The starting design was a 115-residue nanobody (VHH), modelled against a bacterial methyltransferase FkbM domain-containing protein.

Target sequence: MTLIDYLSLDVEGHELNVLKGIDFNNVRINVLTIENNPPSNNIYGDDSIRTLMFENNFILWGRTIGLDDIFVFLNNI

Starting nanobody: QVQLQESGGGLVQAGGSLRLSCAASGSISGIDALTWYRQAPGKQREWVATMERDGILYYASSVEGRFTLSRDNAKNTVYLQMNSLKPEDTAVYYCNLAWDLRQYWGQGTQVTVSS

The predicted pose of the binder on its target:
């Protein structure tokens, strides 16, 4: 089990593919920020990055000024 | 200190509908997220649906199109409308409230879908 307190992911539009490569069963990340610039009309909840993170027990905490999503691991659930 | 109470579970035939409620002891207008999880016997807990702070709704692929989140701020309650139920939806359903870096859990409500 690898523990990472904080990870910032900004790979120029390749974020989803990088996330798919993470083995969340062997890597615990407490806080993760991900560059994610969804269209303003993404009100239907079809964001693949957010959905993948929810499936891995993260909550969307908020967004940075630079339009990154902030995810926090839903520890102690 | 927030308390959550689930209700609305029960026994229903396949193809039927149920509406689950997650009632909070305080205002839900300022929450970070409200999430439904479910756990079937012998299985790990599974994410079902999330309502995030801005009201955007997310659903697991296994329930998308069949389950719908809504809320009533006056009653401090979030609802999960479950339509076209299948036997594989049988589980204890839990609501989780994330607020101010804290998590709150309900006790769960049993949903049983008979074939």
């Amino acid at each position: 089990m690898t523990l990472i307190d904080y990870l910032s992911l900004d790979v120029e539009g390749h974020e989803l593919n990088v996330l798919k490569g993470i083995d969340f069963n062997n890597v615990r990340i407490n806080v993760l920020t991900i560059e994610n610039n969804p269209p303003s009309n993404n009100i239907y909840g079809d964001d693949s990055i957010r959905t993948l993170m929810f499936e891995n027990n993260f909550i969307l905490w908020g967004r940075t000024i630079g339009l990154d999503d902030i995810f926090v691991f839903l520890n102690n659930i | 200190q927030v308390q959550l109470q689930e209700s609305g579970g029960g026994l229903v035939q396949a193809g039927g509908s149920l509406r689950l409620s997650c009632a909070a002891s305080g205002s839900i207008s300022g929450i970070d997220a409200l999430t439904w999880y479910r756990q079937a016997p012998g299985k790990q807990r599974e994410w079902v649906a999330t309502m995030e702070r801005d009201g955007i709704l997310y659903y697991a692929s296994s329930v998308e199109g069949r389950f719908t989140l809504s809320r009533d701020n006056a009653k401090n309650t979030v609802y999960l409308q479950m339509n076209s139920l299948k036997p594989e939806d049988t589980a204890v359903y839990y609501c989780n409230l994330a607020w101010d870096l804290r998590q709150y859990w309900g006790q769960g409500t049993q949903v049983t879908v008979s074939s």

All structures and binding effects described here were computed, and none was measured. Numbering runs sequentially along each chain and follows no antibody scheme.

The nanobody lay across a helix and a neighbouring strand of the target. On the helix, its framework Trp47 rested against Thr51, Phe54 and Glu55. From CDR2, Thr50 met target Phe54, while Tyr58 lay against target Gly45, Arg50 and Phe54 and hydrogen-bonded to Arg50. On the strand, target Trp61 was contacted by binder Asp32 (CDR1) and Leu101 (CDR3), and its backbone hydrogen-bonded to binder Arg53. Binder Tyr37, Gln103 and Trp105 reached the target's tail at Leu74, Asn75 and Ile77.

Each mutant was compared with the baseline, the best design up to that point. All swaps were in the binder.

## Mutant 1: T50S + Y58E

T50S + Y58E, both in CDR2, was predicted to bind worse and was dropped. It could not be placed reliably on the target, so its contacts were unknown. Both original side chains had touched target Phe54, and losing a methyl group and an aromatic ring plausibly left that hydrophobic surface poorly covered.

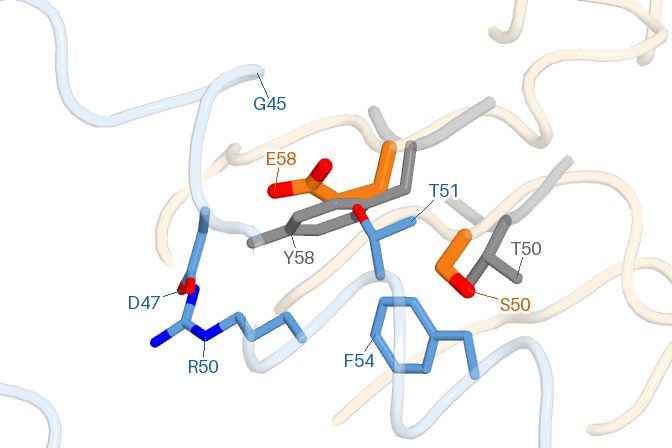
Y58E and T50S, with old side chains in gray, new ones in orange, and target Gly45, Asp47, Arg50, Thr51 and Phe54 in blue. Only one of the repeated predictions is pictured each time, with dashes for its possible hydrogen bonds; a bond that most other predictions lack is treated as absent in the text.

## Mutant 2: I56S + W99I

I56S + W99I left predicted binding about the same, and the baseline stood. In CDR2, Ile56 had only grazed target Asn42, Ile43, Gly45 and Arg50, and serine made no lasting contact. Position 99 in CDR3 had none with either residue. Added contacts elsewhere, from binder Glu52 to target Phe54 and binder Gln103 to target Asn75, brought no net gain.

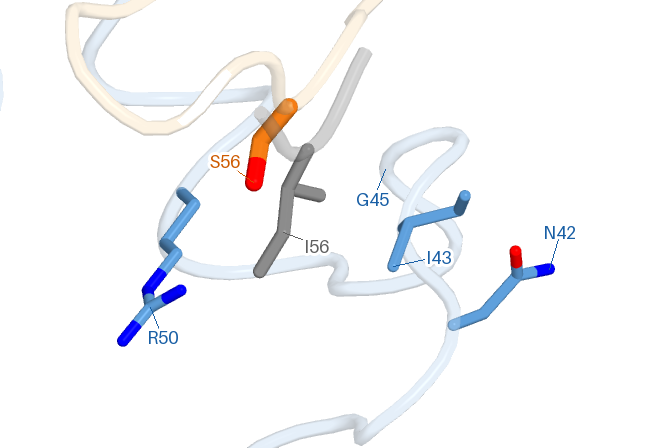
I56S with target Asn42, Ile43, Gly45 and Arg50.

## Mutant 3: T50Y

T50Y came out ahead in the prediction and became the baseline. Threonine had reached only target Phe54. Tyrosine kept that contact, extended to Ile59 and hydrogen-bonded to the backbone of Leu60. Its long, hydroxyl-tipped side chain probably helped by spanning helix and strand. Binder Tyr58 also picked up target Thr51, and binder Gln103 settled against Asn75.

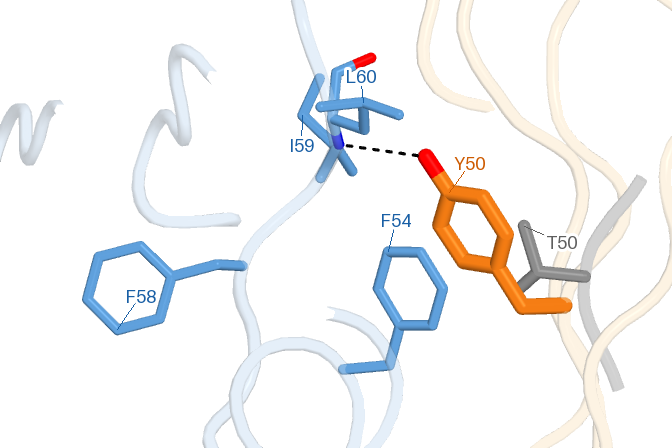
T50Y with target Phe54, Phe58, Ile59 and Leu60.

## Mutant 4: L57F

The predicted effect of L57F in CDR2 was neutral, and it was not kept. Leucine had brushed target Gly45, whereas phenylalanine found no stable partner. The nanobody sat differently, but the larger ring apparently added nothing useful.

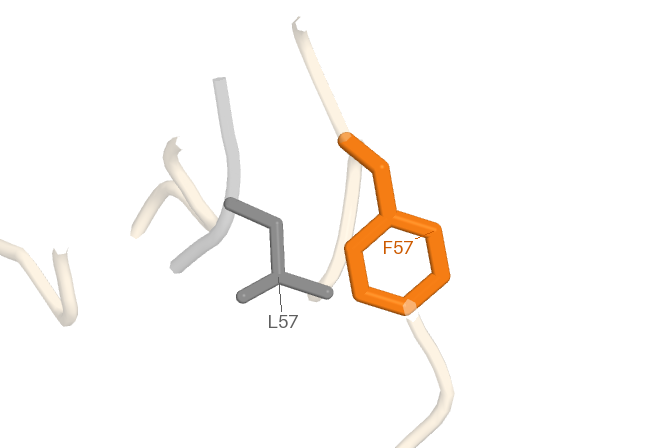
L57F, with no target residue near enough to draw.

## Mutant 5: Y50T + I56T + D100N

Y50T + I56T + D100N was expected to hurt binding, so the baseline stayed. Restoring Thr50 preserved contact with target Phe54 but gave up Ile59 and the Leu60 backbone bond. Position 56 traded faint contacts with target Tyr44 and Gly45 for an equally faint one with Asn42, and position 100 in CDR3 lost its light touch on Trp61. Undoing the tyrosine was a likely cause, although the other swaps may have contributed.

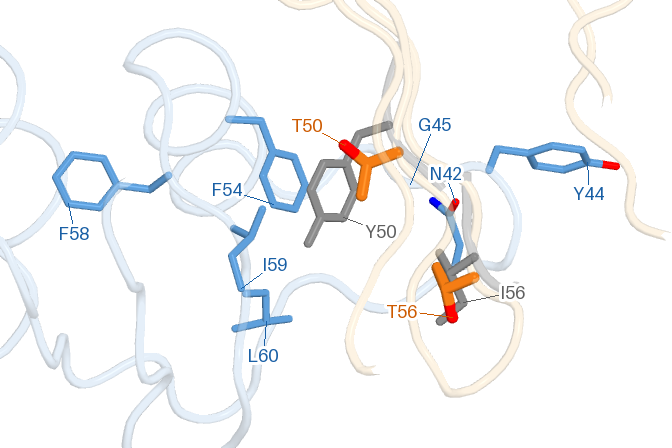
Y50T and I56T with target Asn42, Tyr44, Gly45, Phe54, Ile59 and Leu60.

## Mutant 6: Y50G + Y58D

Y50G + Y58D came out far behind in the prediction and was discarded. No dependable binding arrangement emerged. The tyrosines had together covered target Gly45, Arg50, Thr51, Phe54 and Ile59, with hydrogen bonds to Arg50 and Leu60. Glycine has no side chain and aspartate is short and charged, so much of that packing was presumably lost.

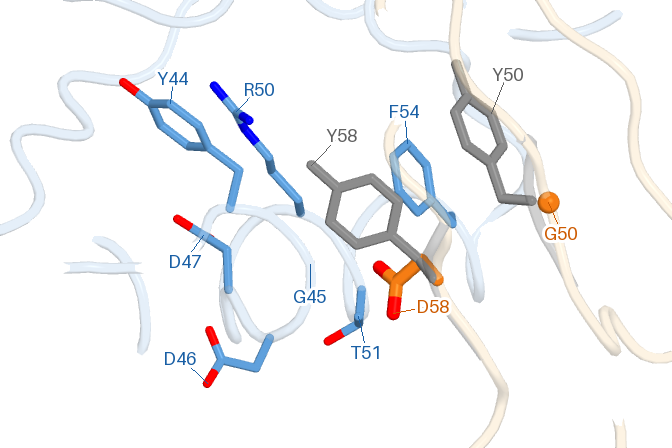
Y58D and Y50G laid onto the earlier design's pose, with target Gly45, Asp47, Arg50, Thr51 and Phe54.

## Mutant 7: D32N + E52T + L57P

D32N + E52T + L57P was predicted to bind better, and all three swaps joined Tyr50 in the baseline. Asn32 lay against target Trp61 as aspartate had. In CDR2, Thr52 skimmed target Leu60 where glutamate had made no lasting contact, and Pro57 stayed at the edge of Gly45.

The contacts did not explain the gain, and some were lost, including binder Tyr37 with target Leu74 and the bond from binder Gln103 to Asn75. Removing negative charge beside a largely hydrophobic strand may have helped, but no swap was tested alone.

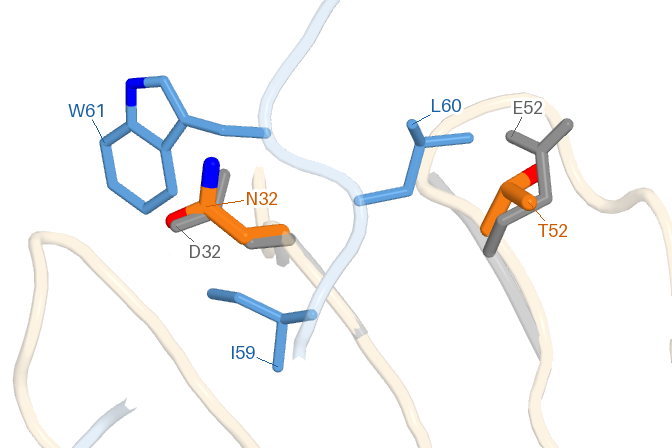
D32N and E52T with target Ile59, Leu60 and Trp61.

## Mutant 8: I56T

For I56T alone, the predicted effect was strongly negative, and the baseline held. In this baseline Ile56 rested against target Tyr44, a contact that the smaller, more polar threonine did not keep. The nanobody shifted, parting binder Ala33 from target Ile59 and binder Tyr58 from Gly45. New contacts with the target's Trp61 backbone, Leu74 and Ile77 did not compensate. Isoleucine may have been steadying this particular arrangement.

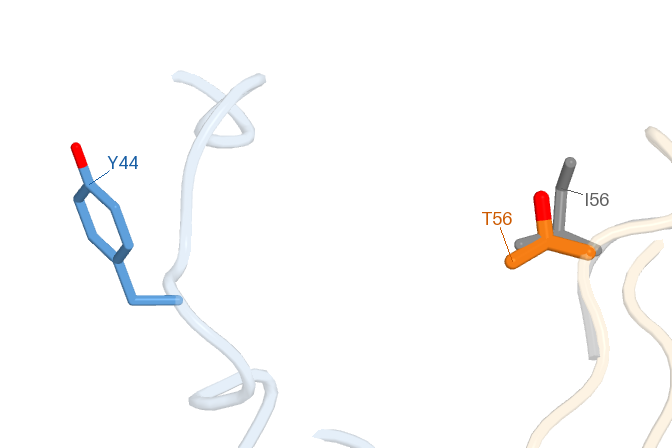
I56T with target Tyr44.

## Mutant 9: I31A + Y50T

I31A + Y50T was expected to help binding and was carried forward. Position 31 in CDR1 had no stable target contact before or after. Thr50 retained target Phe54 but lost the tyrosine's hold on Ile59 and Leu60, and binder Leu101 loosened from Trp61.

In exchange, binder Thr52 settled against target Phe54 and Leu60, and binder Asn32 hydrogen-bonded to the Trp61 backbone. Neither residue was present in mutant 5, which may explain why the tyrosine was now dispensable. A contribution from Ala31 could not be excluded.

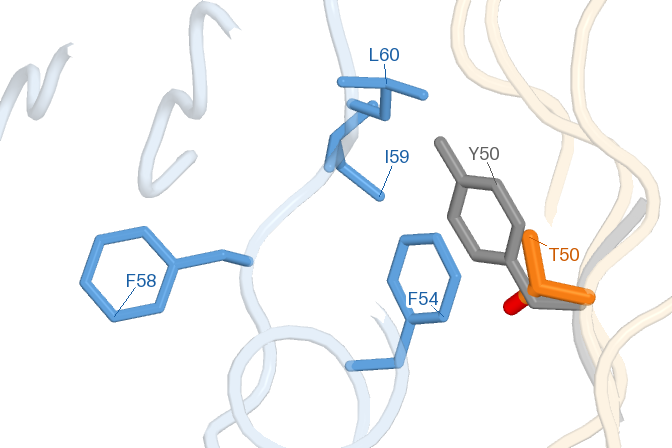
Y50T with target Phe54, Phe58, Ile59 and Leu60.

## Mutant 10: Y58L + L101T

Y58L + L101T was predicted to bind much worse and was set aside. Leu58 still met target Gly45, Arg50 and Phe54, and added Asp47, but had no hydroxyl to bond with Arg50. Thr101 pressed against target Trp61, which leucine had only grazed.

The nanobody moved, and CDR3 lost the contacts of Ala98, Asp100 and Gln103 with target Ile59, Trp61 and Leu74, respectively. Gains that included a salt bridge from binder Asp54 to target Arg50 apparently could not offset this.

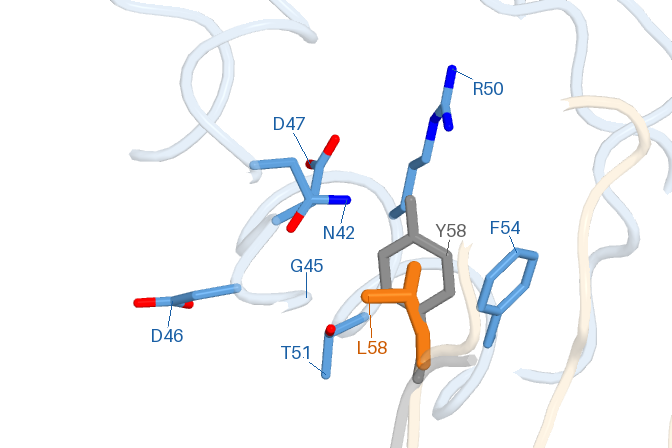
Y58L with target Gly45, Asp47, Arg50, Thr51 and Phe54.

## Mutant 11: Y59K

Y59K in CDR2 came out level in the prediction and was not adopted. Tyrosine and lysine both only skimmed target Thr51, suggesting a peripheral position with room for a charge.

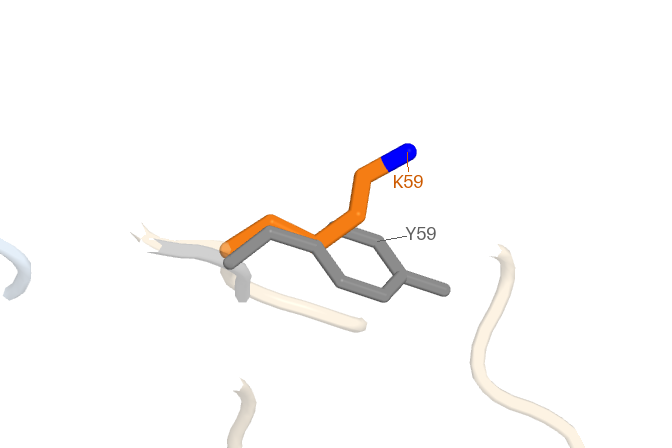
Y59K, with no target residue close enough to show.

## Mutant 12: I56F

With I56F, predicted binding hardly changed, and the baseline remained. Ile56 by now only brushed target Gly45, while phenylalanine reached Tyr44. An extra aromatic contact on this loop was evidently not enough to improve the design.

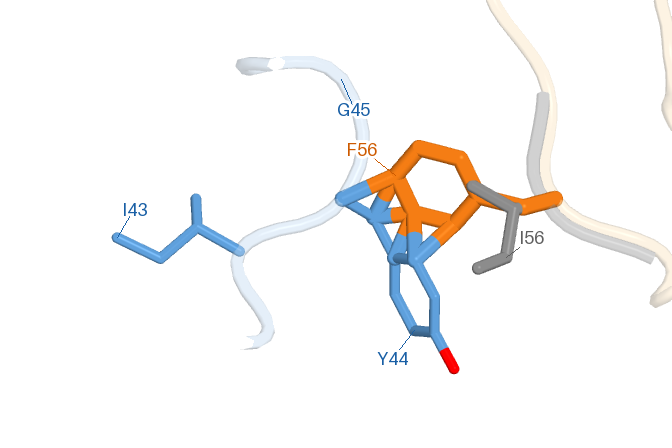
I56F with target Ile43, Tyr44 and Gly45.

## Mutant 13: N32D + P57L

N32D + P57L, a return to two starting residues, fell far behind in the prediction and was dropped. Asp32 lost the bond to the target's Trp61 backbone and kept only marginal contact with Leu60 and Trp61. Leu57 lost proline's light touch on target Tyr44 and Gly45.

Binder Thr52, Ala98 and Asp100 also lost contacts with target Phe54, Ile59 and Trp61, although binder Leu101 and Trp105 gained others. Asparagine's amide can donate a hydrogen bond where a carboxylate cannot, and proline may have stiffened CDR2. Either loss could have mattered.

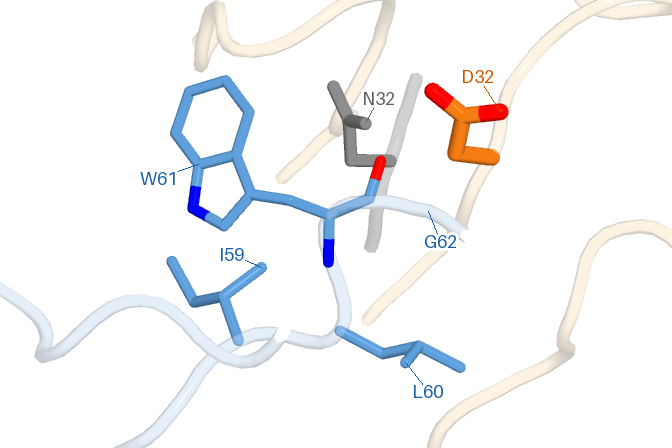
N32D with target Ile59, Leu60, Trp61 and Gly62.

## Mutant 14: Y58D + Y59L + R102K

Y58D + Y59L + R102K was expected to hurt binding severely and was not kept. Its position on the target was too uncertain to assign contacts. Binder Tyr59 and CDR3 Arg102 had scarcely reached target Thr51 and Leu74, whereas Tyr58 had engaged Gly45, Arg50 and Phe54. That made Y58D the likeliest cause, though it was not isolated.

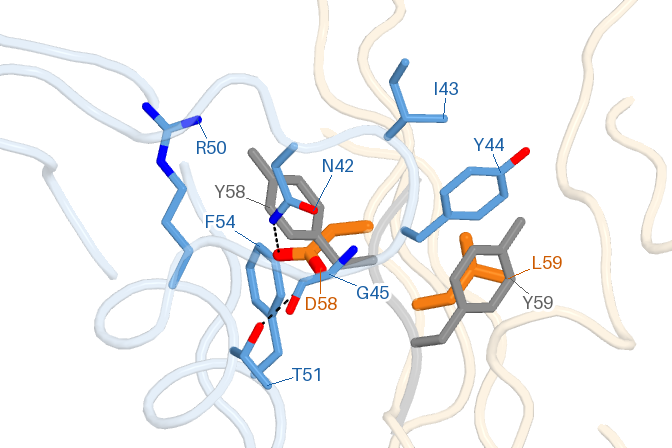
Y58D and Y59L with target Tyr44, Gly45, Arg50, Thr51 and Phe54.

## Mutant 15: A33N + I56T

The predicted effect of A33N + I56T was positive, and both swaps entered the baseline. In CDR1, Asn33 kept alanine's contact with target Ile59, extended to Leu60 and hydrogen-bonded to its backbone, as Tyr50 once had. Binder Asp100 lost a backbone hydrogen bond with target Trp61.

Thr56 made no lasting contact. Unlike in mutant 8, the isoleucine it replaced was not resting on target Tyr44, so there may have been little to lose. Asn33 was the more plausible source of the gain, but it was not tested separately.

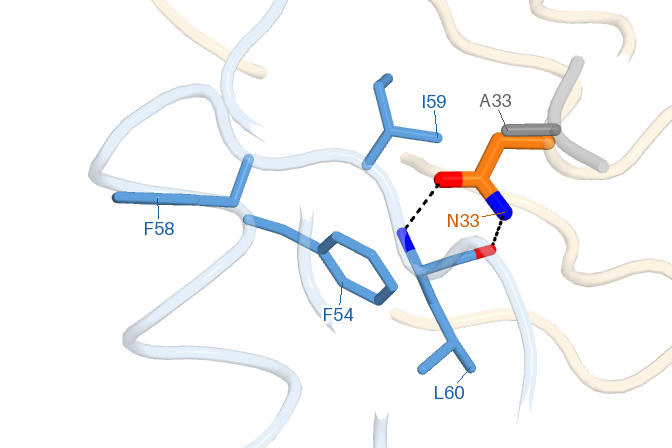
A33N with target Phe54, Phe58, Ile59 and Leu60.

## Mutant 16: Y59T

Y59T was predicted to bind about as well as the baseline, which stayed in place. Threonine, like tyrosine and lysine, made only glancing contact with target Thr51, so side-chain size seemed to matter little here.

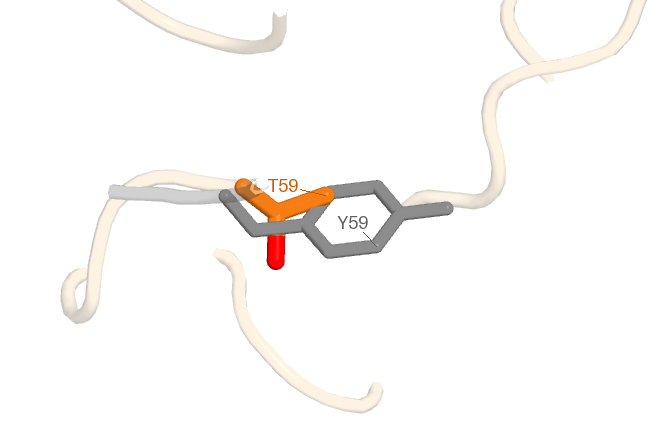
Y59T, with no target residue within drawing range.

## The final design and what the target favored

The best design overall was mutant 15: QVQLQESGGGLVQAGGSLRLSCAASGSISGANNLTWYRQAPGKQREWVATMTRDGTPYYASSVEGRFTLSRDNAKNTVYLQMNSLKPEDTAVYYCNLAWDLRQYWGQGTQVTVSS

It carried I31A + D32N + A33N + E52T + I56T + L57P and was predicted to bind far better than the start. Confidence in its modelled interface was moderate.

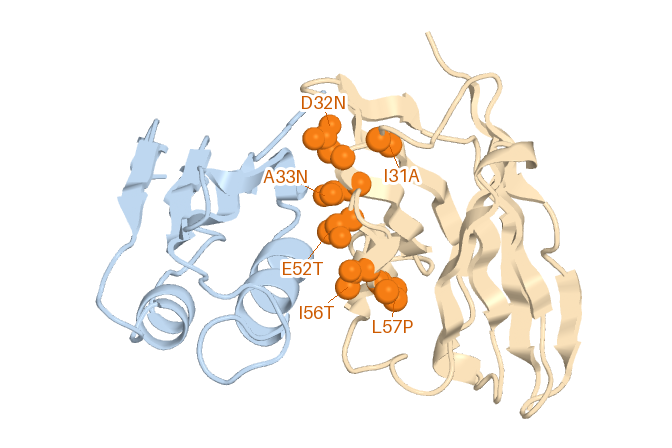
The whole final complex, with the target in pale blue, the binder in pale orange and side chains that differ from the start as orange spheres.

On the target's helix, the predictions favored aromatic cover around Phe54. Tyrosine suited binder position 58, offering both a ring and a hydrogen bond to target Arg50. Every mutant that put glutamate, aspartate or leucine there came out behind, though each carried other swaps. Binder Trp47 also covered the helix but was never varied.

Along the target's Ile59 to Trp61 strand, the predictions favored neutral polar side chains able to pack and bond to the backbone, as binder Asn32 and Asn33 did. Compact threonines at binder positions 50 and 52 together covered target Phe54 and Leu60, while tyrosine at 50 had helped in the starting background. In CDR3, Ala98, Asp100, Leu101 and Gln103 completed the interface at target Ile59, Trp61 and Leu74.

Binder position 59 tolerated quite different residues, extra bulk at 56 or 57 brought no predicted gain, and the cost of threonine at 56 appeared to depend on the surrounding design. Above all, the predictions argued for keeping binder Tyr58, keeping Asn32 together with Pro57, and avoiding acidic side chains at 58, at 32 and possibly at 52.